The starting design is a nanobody that sits against a glutaredoxin from Acididesulfobacter, with its CDR2 resting on a helix and its CDR3 running alongside a strand.

The target sequence is MKIIRIFGRSDSKKCNEAIRGLILKRINFKLHNIETDKDAYNEFLRIAGCNAEIPFVIDENNYNIKLDDIKFNEAIF

The starting nanobody is QVQLQESGGGLVAAGGSLRLSCAASGNVSSIRLVGWYRQAPGKERELVASILSNGLTTYADSVKGRFTISRDNAKNTVYLAMASLKPEDTAVYYCAADTGSDGIFIFDEGHPYNYWGQGTQVTVSS

Predicted complex (target, then binder):
Amino acid sequence: MKIIRIFGRSDSKKCNEAIRGLILKRINFKLHNIETDKDAYNEFLRIAGCNAEIPFVIDENNYNIKLDDIKFNEAIF
Amino acid sequence: QVQLQESGGGLVAAGGSLRLSCAASGNVSSIRLVGWYRQAPGKERELVASILSNGLTTYADSVKGRFTISRDNAKNTVYLAMASLKPEDTAVYYCAADTGSDGIFIFDEGHPYNYWGQGTQVTVSS
């Protein structure tokens, strides 16, 4: 089972739309709230760098992926 | 463990309305997402609507504007209000709950953190 990881904030419109997209596509995900989880925030900065935007989405190998490229296709995940 | 019980299905004329209920029992505090799914004969099960514990709702395009998902926390019940029903809405409707660790959402049917009700039949006659 593959699970993607999304770093975001619950009050962000862009993050909420990304979450809706994942749910509609029935993609397994872990949501890291960078406002409330200091370890998640530090991990986000380490992986994504200082200019990274949210939502920031990574696969199980920490490679950044774009949500528009995610399909119901096992080859992507 | 979580148990889910659907109710409210039945036969209705096109243009009519129904309200489905999904009553949750057991370890209800562990529920992070409740979704309504439907499956018509010969078709794959599809997500209809979902509601996260923080209140965020999601709808399939085919039901936007006609269906409304809501939650009554005092009764541990999630509702699907269906209006302007069409014959193509005919299906068995399933309630599902996603549980587990904070922030983790699993949609695979066989996963131990993904609980399903028995299903309730909705039939819309032309």

Residues are numbered sequentially along each chain, without an antibody numbering scheme. The nanobody's Leu47, Leu52, Leu56 and Thr58 cover the target's helix around Arg20 and Ile23. Its Gly103 and Phe105 make backbone hydrogen bonds with the target's Leu31 and Phe29, and its Phe107 lies between helix and strand.

All the complexes are computer models, so every structure and binding outcome here is a prediction rather than a measurement. Each round edits the nanobody and is compared with the reference, the leading design at that point.

## Round 1: Thr58 and Tyr59

What does T58V+Y59N do to CDR2? Thr58 rests against the target's Arg20, Ile23 and Leu24, while Tyr59 only grazes Leu24.

Predicted binding is essentially unchanged, so the starting design remains the reference. Both new residues keep the old contacts, and the nanobody's Leu33 now meets the target's Ile23. Valine is shaped much like threonine, suggesting that fit matters more here than the hydroxyl.

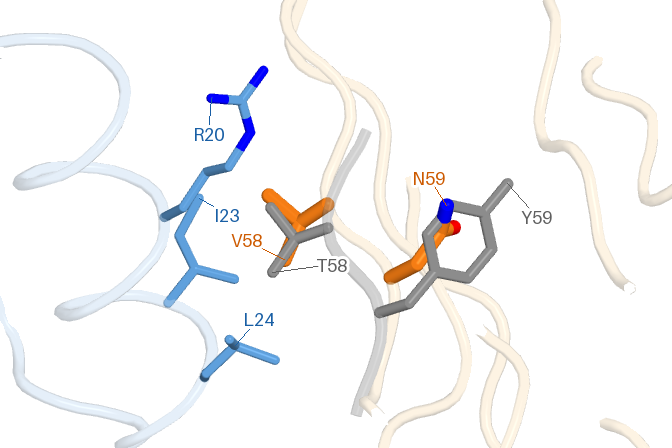
T58V+Y59N beside the target's Arg20, Ile23 and Leu24, with old side chains gray, new ones orange and target residues blue. In every panel, a dashed line is a polar contact in that particular model; the discussion ignores those that don't recur across predictions.

## Round 2: Leu52 and Leu56

How does the helix receive L52S+L56Y? Leu52 touches the target's Ile23, and Leu56 lies across Asn16, Ile19 and Arg20.

Predicted binding is sharply reduced, and the nanobody can no longer be placed reliably. Serine gives up hydrophobic surface and tyrosine adds bulk, and either could spoil the fit.

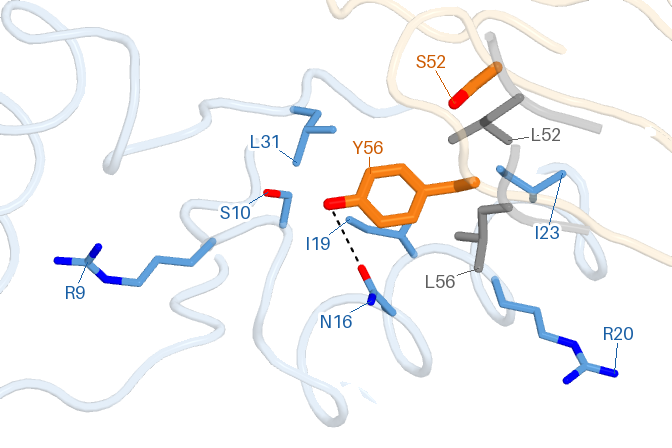
L52S+L56Y near the target's Asn16, Ile19, Arg20 and Ile23.

## Round 3: Ser50 and Asn54

What happens with S50K+N54S? Ser50 brushes the target's Ile23, and Asn54 has no lasting partner on the target.

Predicted binding is greatly reduced, with no dependable pose. A long, charged lysine may be awkward beside the hydrophobic Ile23, though the edits cannot be separated.

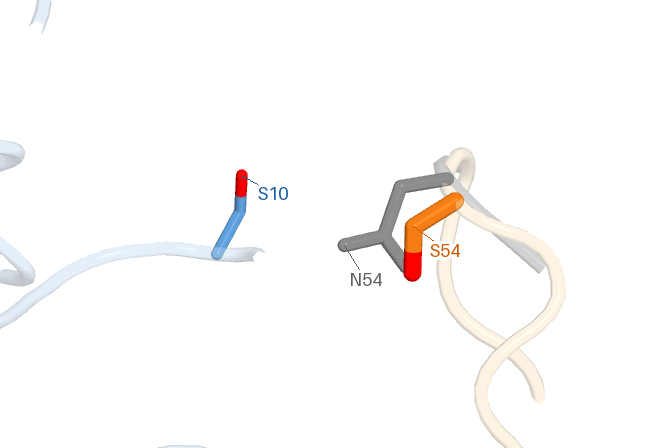
N54S near the target's Ser10, overlaid on the reference pose.

## Round 4: Phe107 and His111

How does CDR3 take F107N+H111N? Phe107 nestles among the target's Ile23, Arg26, Ile27 and Phe29, with a backbone hydrogen bond to Asn28. His111 skims the target's Met1.

Predicted binding is reduced, and the pose becomes uncertain. A small, polar asparagine probably cannot cover the largely nonpolar patch that the ring occupied.

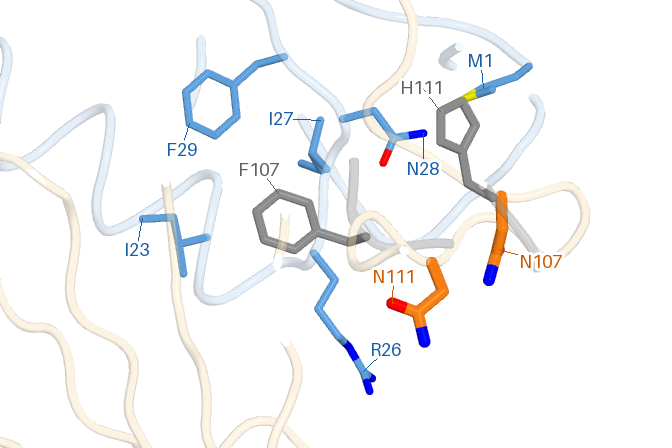
F107N+H111N overlaid on the reference pose, with the target's Met1, Ile23 and Arg26 through Phe29.

## Round 5: Tyr59 and Phe105

What comes of exchanging two aromatics in Y59E+F105T? Tyr59 grazes the target's Leu24, while Phe105 leans on the target's Phe29 and pairs with its backbone.

Predicted binding is improved, and this design becomes the reference. Glu59 remains peripheral, and Thr105 touches the target's Asn28. The nanobody's Ile104 leaves Lys30 and takes over the pairing with Phe29, while its framework residues Tyr37 and Arg45 reach the target's Phe77. Gly103 loses its bond to the target's Leu31, and Leu47 its contact with Leu24. A smaller residue at 105 may let CDR3 settle differently, but neither edit is tested alone.

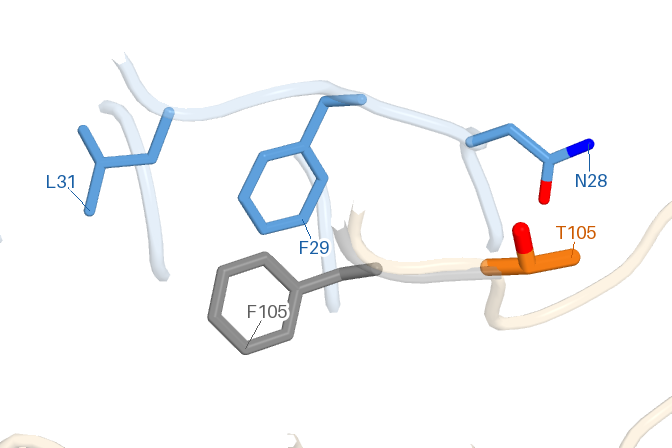
F105T beside the target's Asn28, Phe29 and Leu31.

## Round 6: Ile104 and Phe107

What do the conservative swaps I104L+F107Y bring? Ile104 pairs with and rests against the target's Phe29. Phe107 now contacts the target's Arg26 and Phe77, and its backbone still bonds to Asn28.

Predicted binding is heavily reduced, and no clear pose emerges. Leucine lacks the beta branching that favors a strand, and tyrosine's hydroxyl needs room and a polar partner, so either could be responsible.

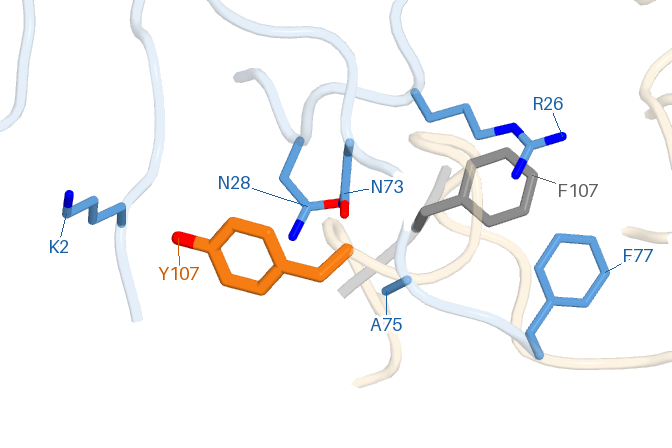
F107Y overlaid on the reference pose, near the target's Arg26, Asn28 and Phe77.

## Round 7: Glu59 and Phe107

How does tyrosine fare with a different partner, in E59K+F107Y? Glu59 lightly touches the target's Leu24, and Phe107 sits against Arg26 and Phe77.

Again predicted binding is much reduced and the placement unreliable. The shared tyrosine is a suspect, although the charge reversal at 59 could also contribute.

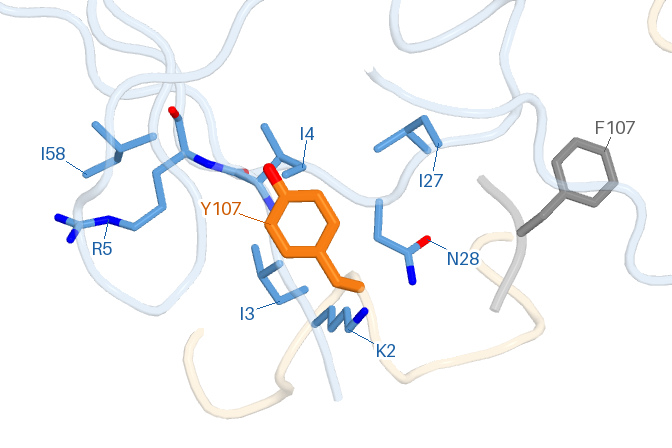
F107Y overlaid on the reference pose, near the target's Lys2, Ile3, Ile27 and Asn28.

## Round 8: Thr58 and Asp108

What is the effect of T58M+D108N? Thr58 covers the target's Arg20, Ile23 and Leu24, and Asp108 makes glancing contact with Met1 and Asn28.

The result is a large reduction in predicted binding, without a trustworthy pose. Methionine may be too long for a site that accepted valine, though losing the aspartate's charge could matter too.

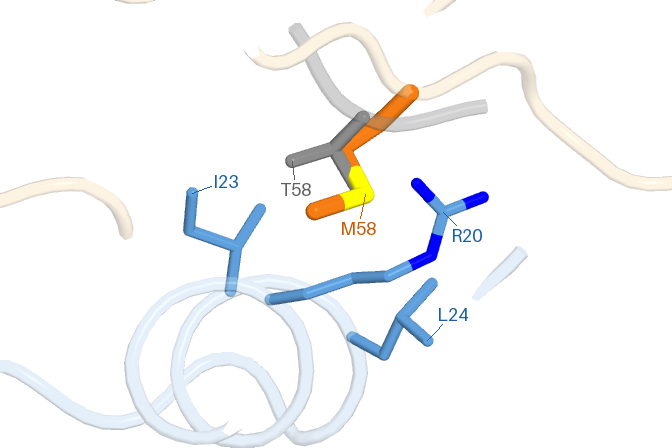
T58M beside the target's Arg20, Ile23 and Leu24.

## Round 9: Glu59 and Gly110

What happens at the margins with E59R+G110N? Glu59 just reaches the target's Leu24, and Gly110 makes no consistent contact.

Predicted binding is strongly reduced, and the pose is unresolved. Direct contacts do not explain this. CDR3 may need glycine's flexibility, or arginine may be unwelcome near a helix that carries positive charge.

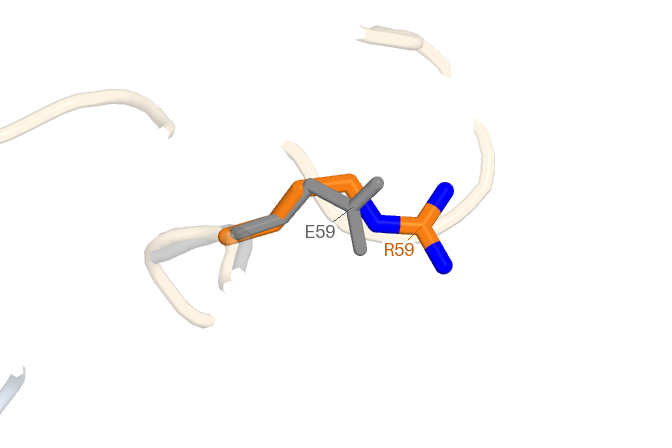
E59R overlaid on the reference pose, with no target residue close enough to draw.

## Round 10: Glu59 and Phe107

What do two aliphatic side chains do in E59L+F107I? Glu59 is at the fringe of the target's Leu24, while Phe107 lies against Arg26 and Phe77.

Predicted binding is markedly reduced, with no reliable placement. Isoleucine is hydrophobic but lacks a flat face, hinting that position 107 depends on shape as well.

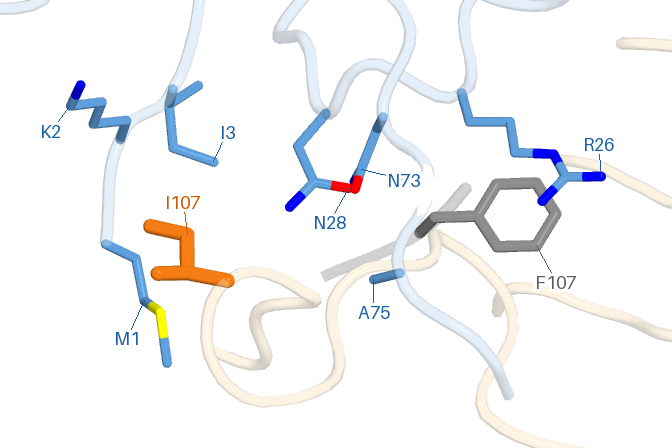
F107I overlaid on the reference pose, near the target's Ile3, Arg26 and Asn28.

## Round 11: Phe107 and Gly110

How do the larger residues of F107W+G110M fit? Phe107 contacts the target's Arg26 and Phe77, and Gly110 has no regular partner.

Predicted binding is severely reduced, and the model finds no convincing pose. Tryptophan may overfill the site, or replacing the glycine may distort the loop.

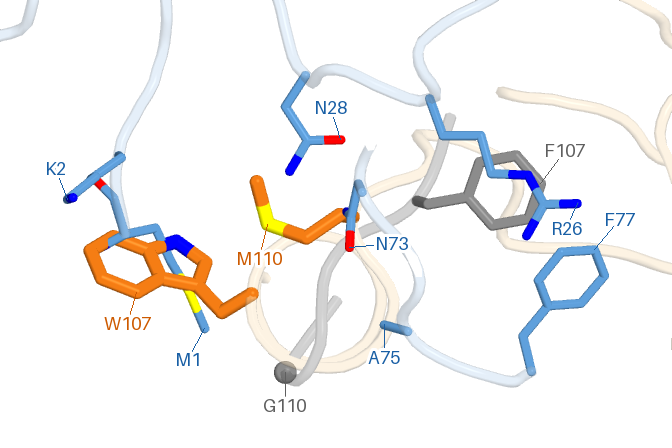
F107W+G110M overlaid on the reference pose, near the target's Met1, Arg26, Asn28 and Phe77.

## Round 12: Glu59 and Tyr113

What follows from E59Y+Y113N, which restores the original residue at 59? Glu59 brushes the target's Leu24, and Tyr113 has no stable contact.

Predicted binding is improved, giving a new reference that carries F105T+Y113N. Neither edited position gains a contact, so the effect is probably indirect. The nanobody's Phe107 regains the target's Ile23, its Asp108 and His111 meet Met1, and its Thr105 eases away from Asn28. Glutamate at 59 is evidently dispensable in this setting.

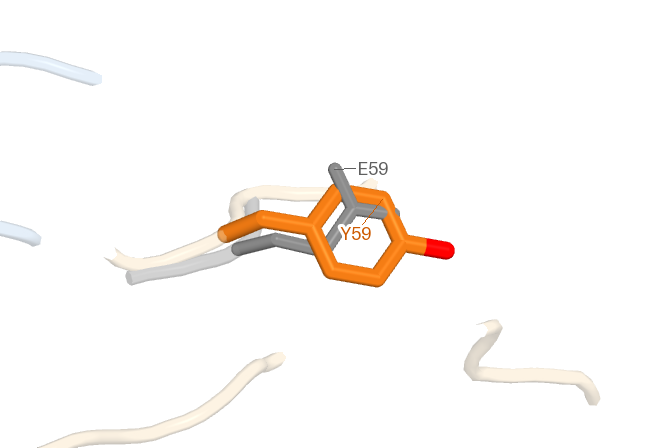
E59Y, with no target residue near enough to be shown.

## Round 13: Ser50 and Phe107

What if one phenylalanine is added and another removed, in S50F+F107L? Ser50 skims the target's Ile23, and Phe107 touches Ile23, Arg26, Ile27 and Ile76.

Predicted binding is greatly reduced, leaving the pose in doubt. Position 50 may have no room for a large residue, and leucine may fill the site at 107 poorly.

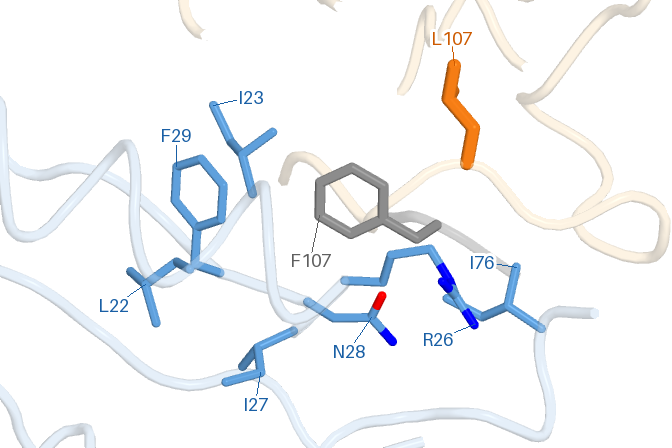
F107L overlaid on the reference pose, near the target's Ile23, Arg26, Ile27 and Ile76.

## Round 14: Leu56 and Gly103

How do helix and strand respond to L56E+G103W? Leu56 lies across the target's Asn16, Ile19 and Arg20, while Gly103 grazes Phe29 and Lys30.

Predicted binding is steeply reduced, and no pose can be trusted. Glutamate might pair with Arg20 but would be a poor hydrophobic partner for Ile19, and tryptophan could crowd the strand.

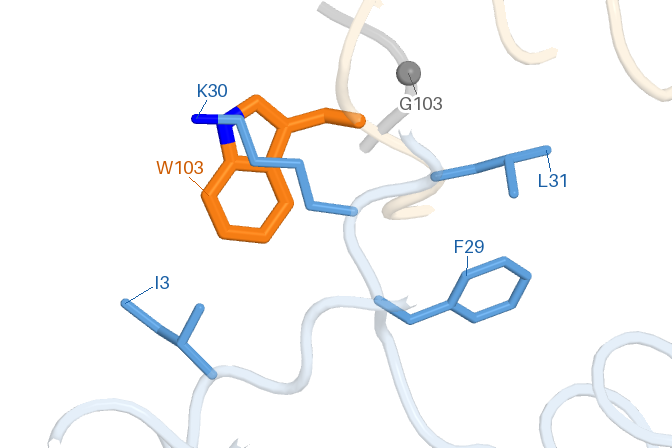
G103W beside the target's Ile3, Phe29, Lys30 and Leu31.

## Round 15: Ile106 and Phe107

What does I106L+F107N do in this setting? Ile106 brushes the target's Asn28. Phe107 bonds to Asn28 through its backbone and sits among Ile23, Arg26, Ile27 and Ile76.

Predicted binding is reduced. Leu106 only grazes the target's Arg26, and Asn107 only Arg26 and Phe77. The nanobody's Leu33 gains the target's Ile23, but Tyr37 and Arg45 lose Phe77, and Asp108 loses Met1. This suggests that the ring helps hold neighboring contacts together.

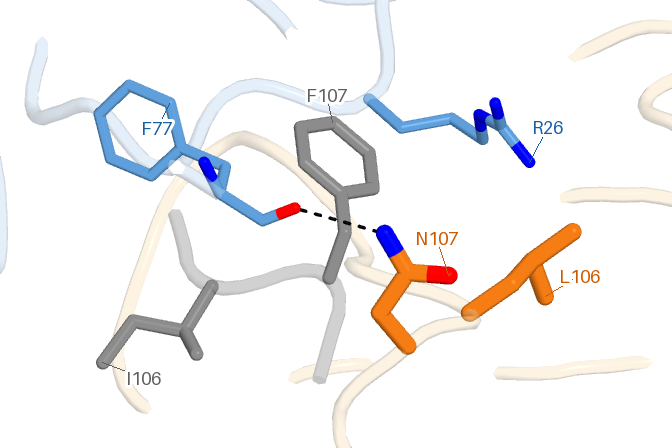
I106L+F107N near the target's Arg26 and Phe77, with the reference nanobody overlaid on the new pose.

## Round 16: Arg32 and Thr105

Where does R32N+T105H lead? Arg32, in CDR1, has no persistent contact, and Thr105 lightly touches the target's Asn28.

Predicted binding is improved, and both edits join the reference. His105 rests against the target's Ile3, Asn32 still has no regular partner, and the nanobody's His111 lets go of the target's Met1. Histidine's reach may help, as may removing a positive charge near the target's basic residues, but the credit cannot be divided.

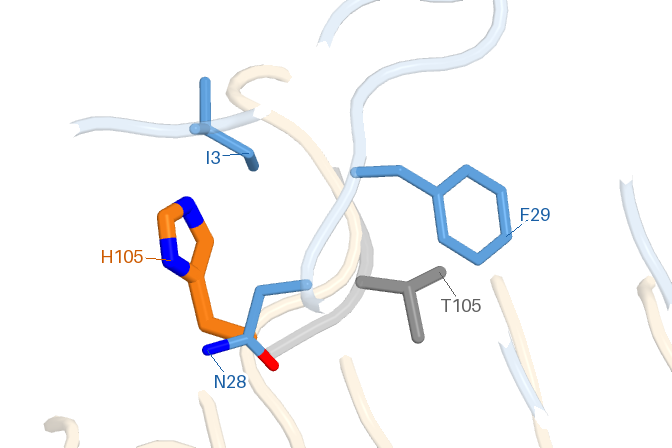
T105H beside the target's Ile3, Asn28 and Phe29.

## Round 17: Thr58 and Gly103

What does T58L+G103E change? Thr58 lies against the target's Arg20, Ile23 and Leu24, and Gly103 skims Ile3, Phe29 and Lys30.

Predicted binding is sharply reduced. Leu58 keeps the helix contacts, Glu103 meets the target's Ile3 and Lys30, and His105 reaches Asn28. The nanobody's Asp102 even forms a salt bridge with Lys30. However, Ser101 loses its backbone bond to that lysine, and Phe107 loses the target's Ile23 and Arg26. The added bulk may pull CDR3 out of place, costing more than the new contacts repay.

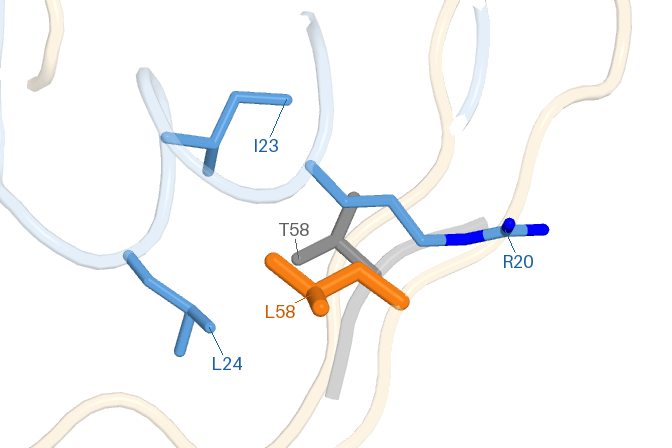
T58L beside the target's Arg20, Ile23 and Leu24.

## Round 18: His105 and Phe107

What happens when H105L+F107S replaces two rings? His105 touches the target's Ile3, and Phe107 is surrounded by Ile23, Arg26, Ile27, Asn28 and Phe77.

Predicted binding is far below the reference. Leu105 moves to the target's Asn28, and Ser107 makes only a backbone hydrogen bond to Arg26. The nanobody's Leu33 picks up the target's Ile23, but Tyr37 and Trp116 lose Phe77. Serine is probably too small to support this cluster.

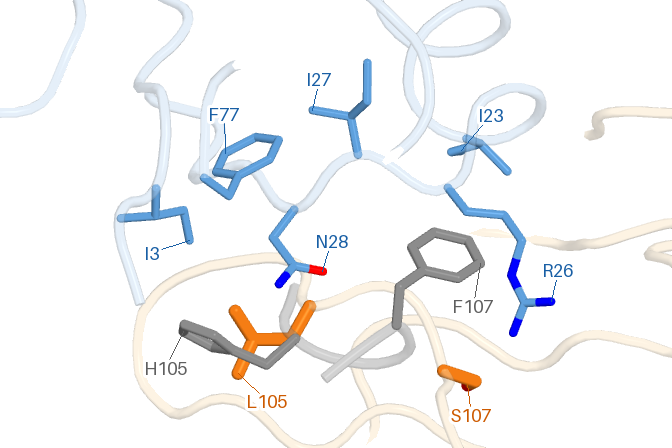
H105L+F107S with the target's Ile3, Ile23, Arg26, Ile27, Asn28 and Phe77.

## Round 19: Ser101 and Phe107

How does S101T+F107D play out? Ser101 makes a backbone hydrogen bond to the target's Lys30, and Phe107 fills the site between Ile23, Arg26 and Phe77.

Predicted binding is greatly reduced, and the pose shifts. Neither new residue holds a contact, His105 leaves the target's Ile3, and Tyr37 and Trp116 leave Phe77. Even with Arg26 nearby, aspartate seems unable to stand in for a nonpolar ring.

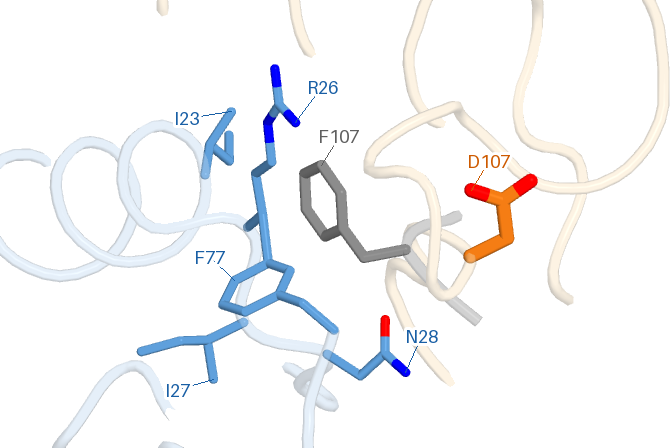
F107D near the target's Ile23, Arg26, Ile27, Asn28 and Phe77.

## What this target wants

The best design comes from round 16 and differs from the start by R32N+F105H+Y113N. Its predicted binding is greatly improved over the starting design, and its interface is modeled with confidence.

The final sequence is QVQLQESGGGLVAAGGSLRLSCAASGNVSSINLVGWYRQAPGKERELVASILSNGLTTYADSVKGRFTISRDNAKNTVYLAMASLKPEDTAVYYCAADTGSDGIHIFDEGHPNNYWGQGTQVTVSS

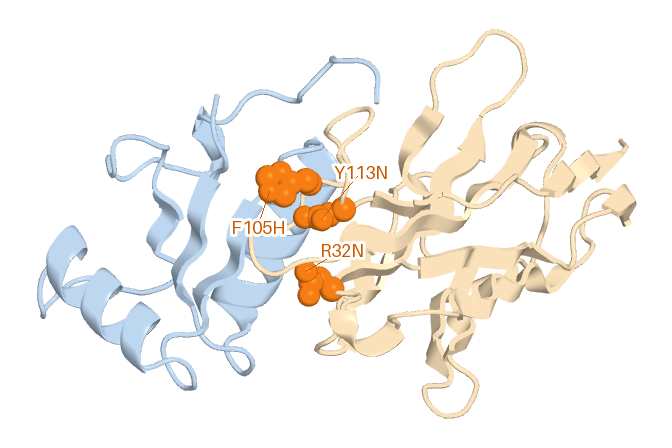
The whole final complex, with the target pale blue, the nanobody pale orange and side chains that differ from the start as orange spheres.

Because edits came in pairs, each preference is an inference. The clearest is for phenylalanine at nanobody position 107, among the target's Ile23, Arg26, Ile27, Asn28 and Phe77. Every design that replaced it has reduced predicted binding, whether the substitute was polar, aliphatic or another aromatic. Nearby, the framework's Tyr37, Arg45 and Trp116 gather around the target's Phe77.

On the target's helix, the predictions favor leucine at nanobody position 56 and a compact, beta-branched threonine or valine at 58, with Thr57 between them making a backbone bond to the target's Arg20. Along the strand and adjoining loop, they favor keeping the backbone bonds from the nanobody's Ser101, Ile104 and Ile106 to the target's Lys30, Phe29 and Asn28. Position 105 is more adaptable, with histidine against the target's Ile3 in the best design.

The predictions argue against large residues at nanobody position 50, longer side chains at 58, and replacing the glycines at 103 and 110. They also give no support to trading hydrophobic contacts for charges aimed at the target's arginines.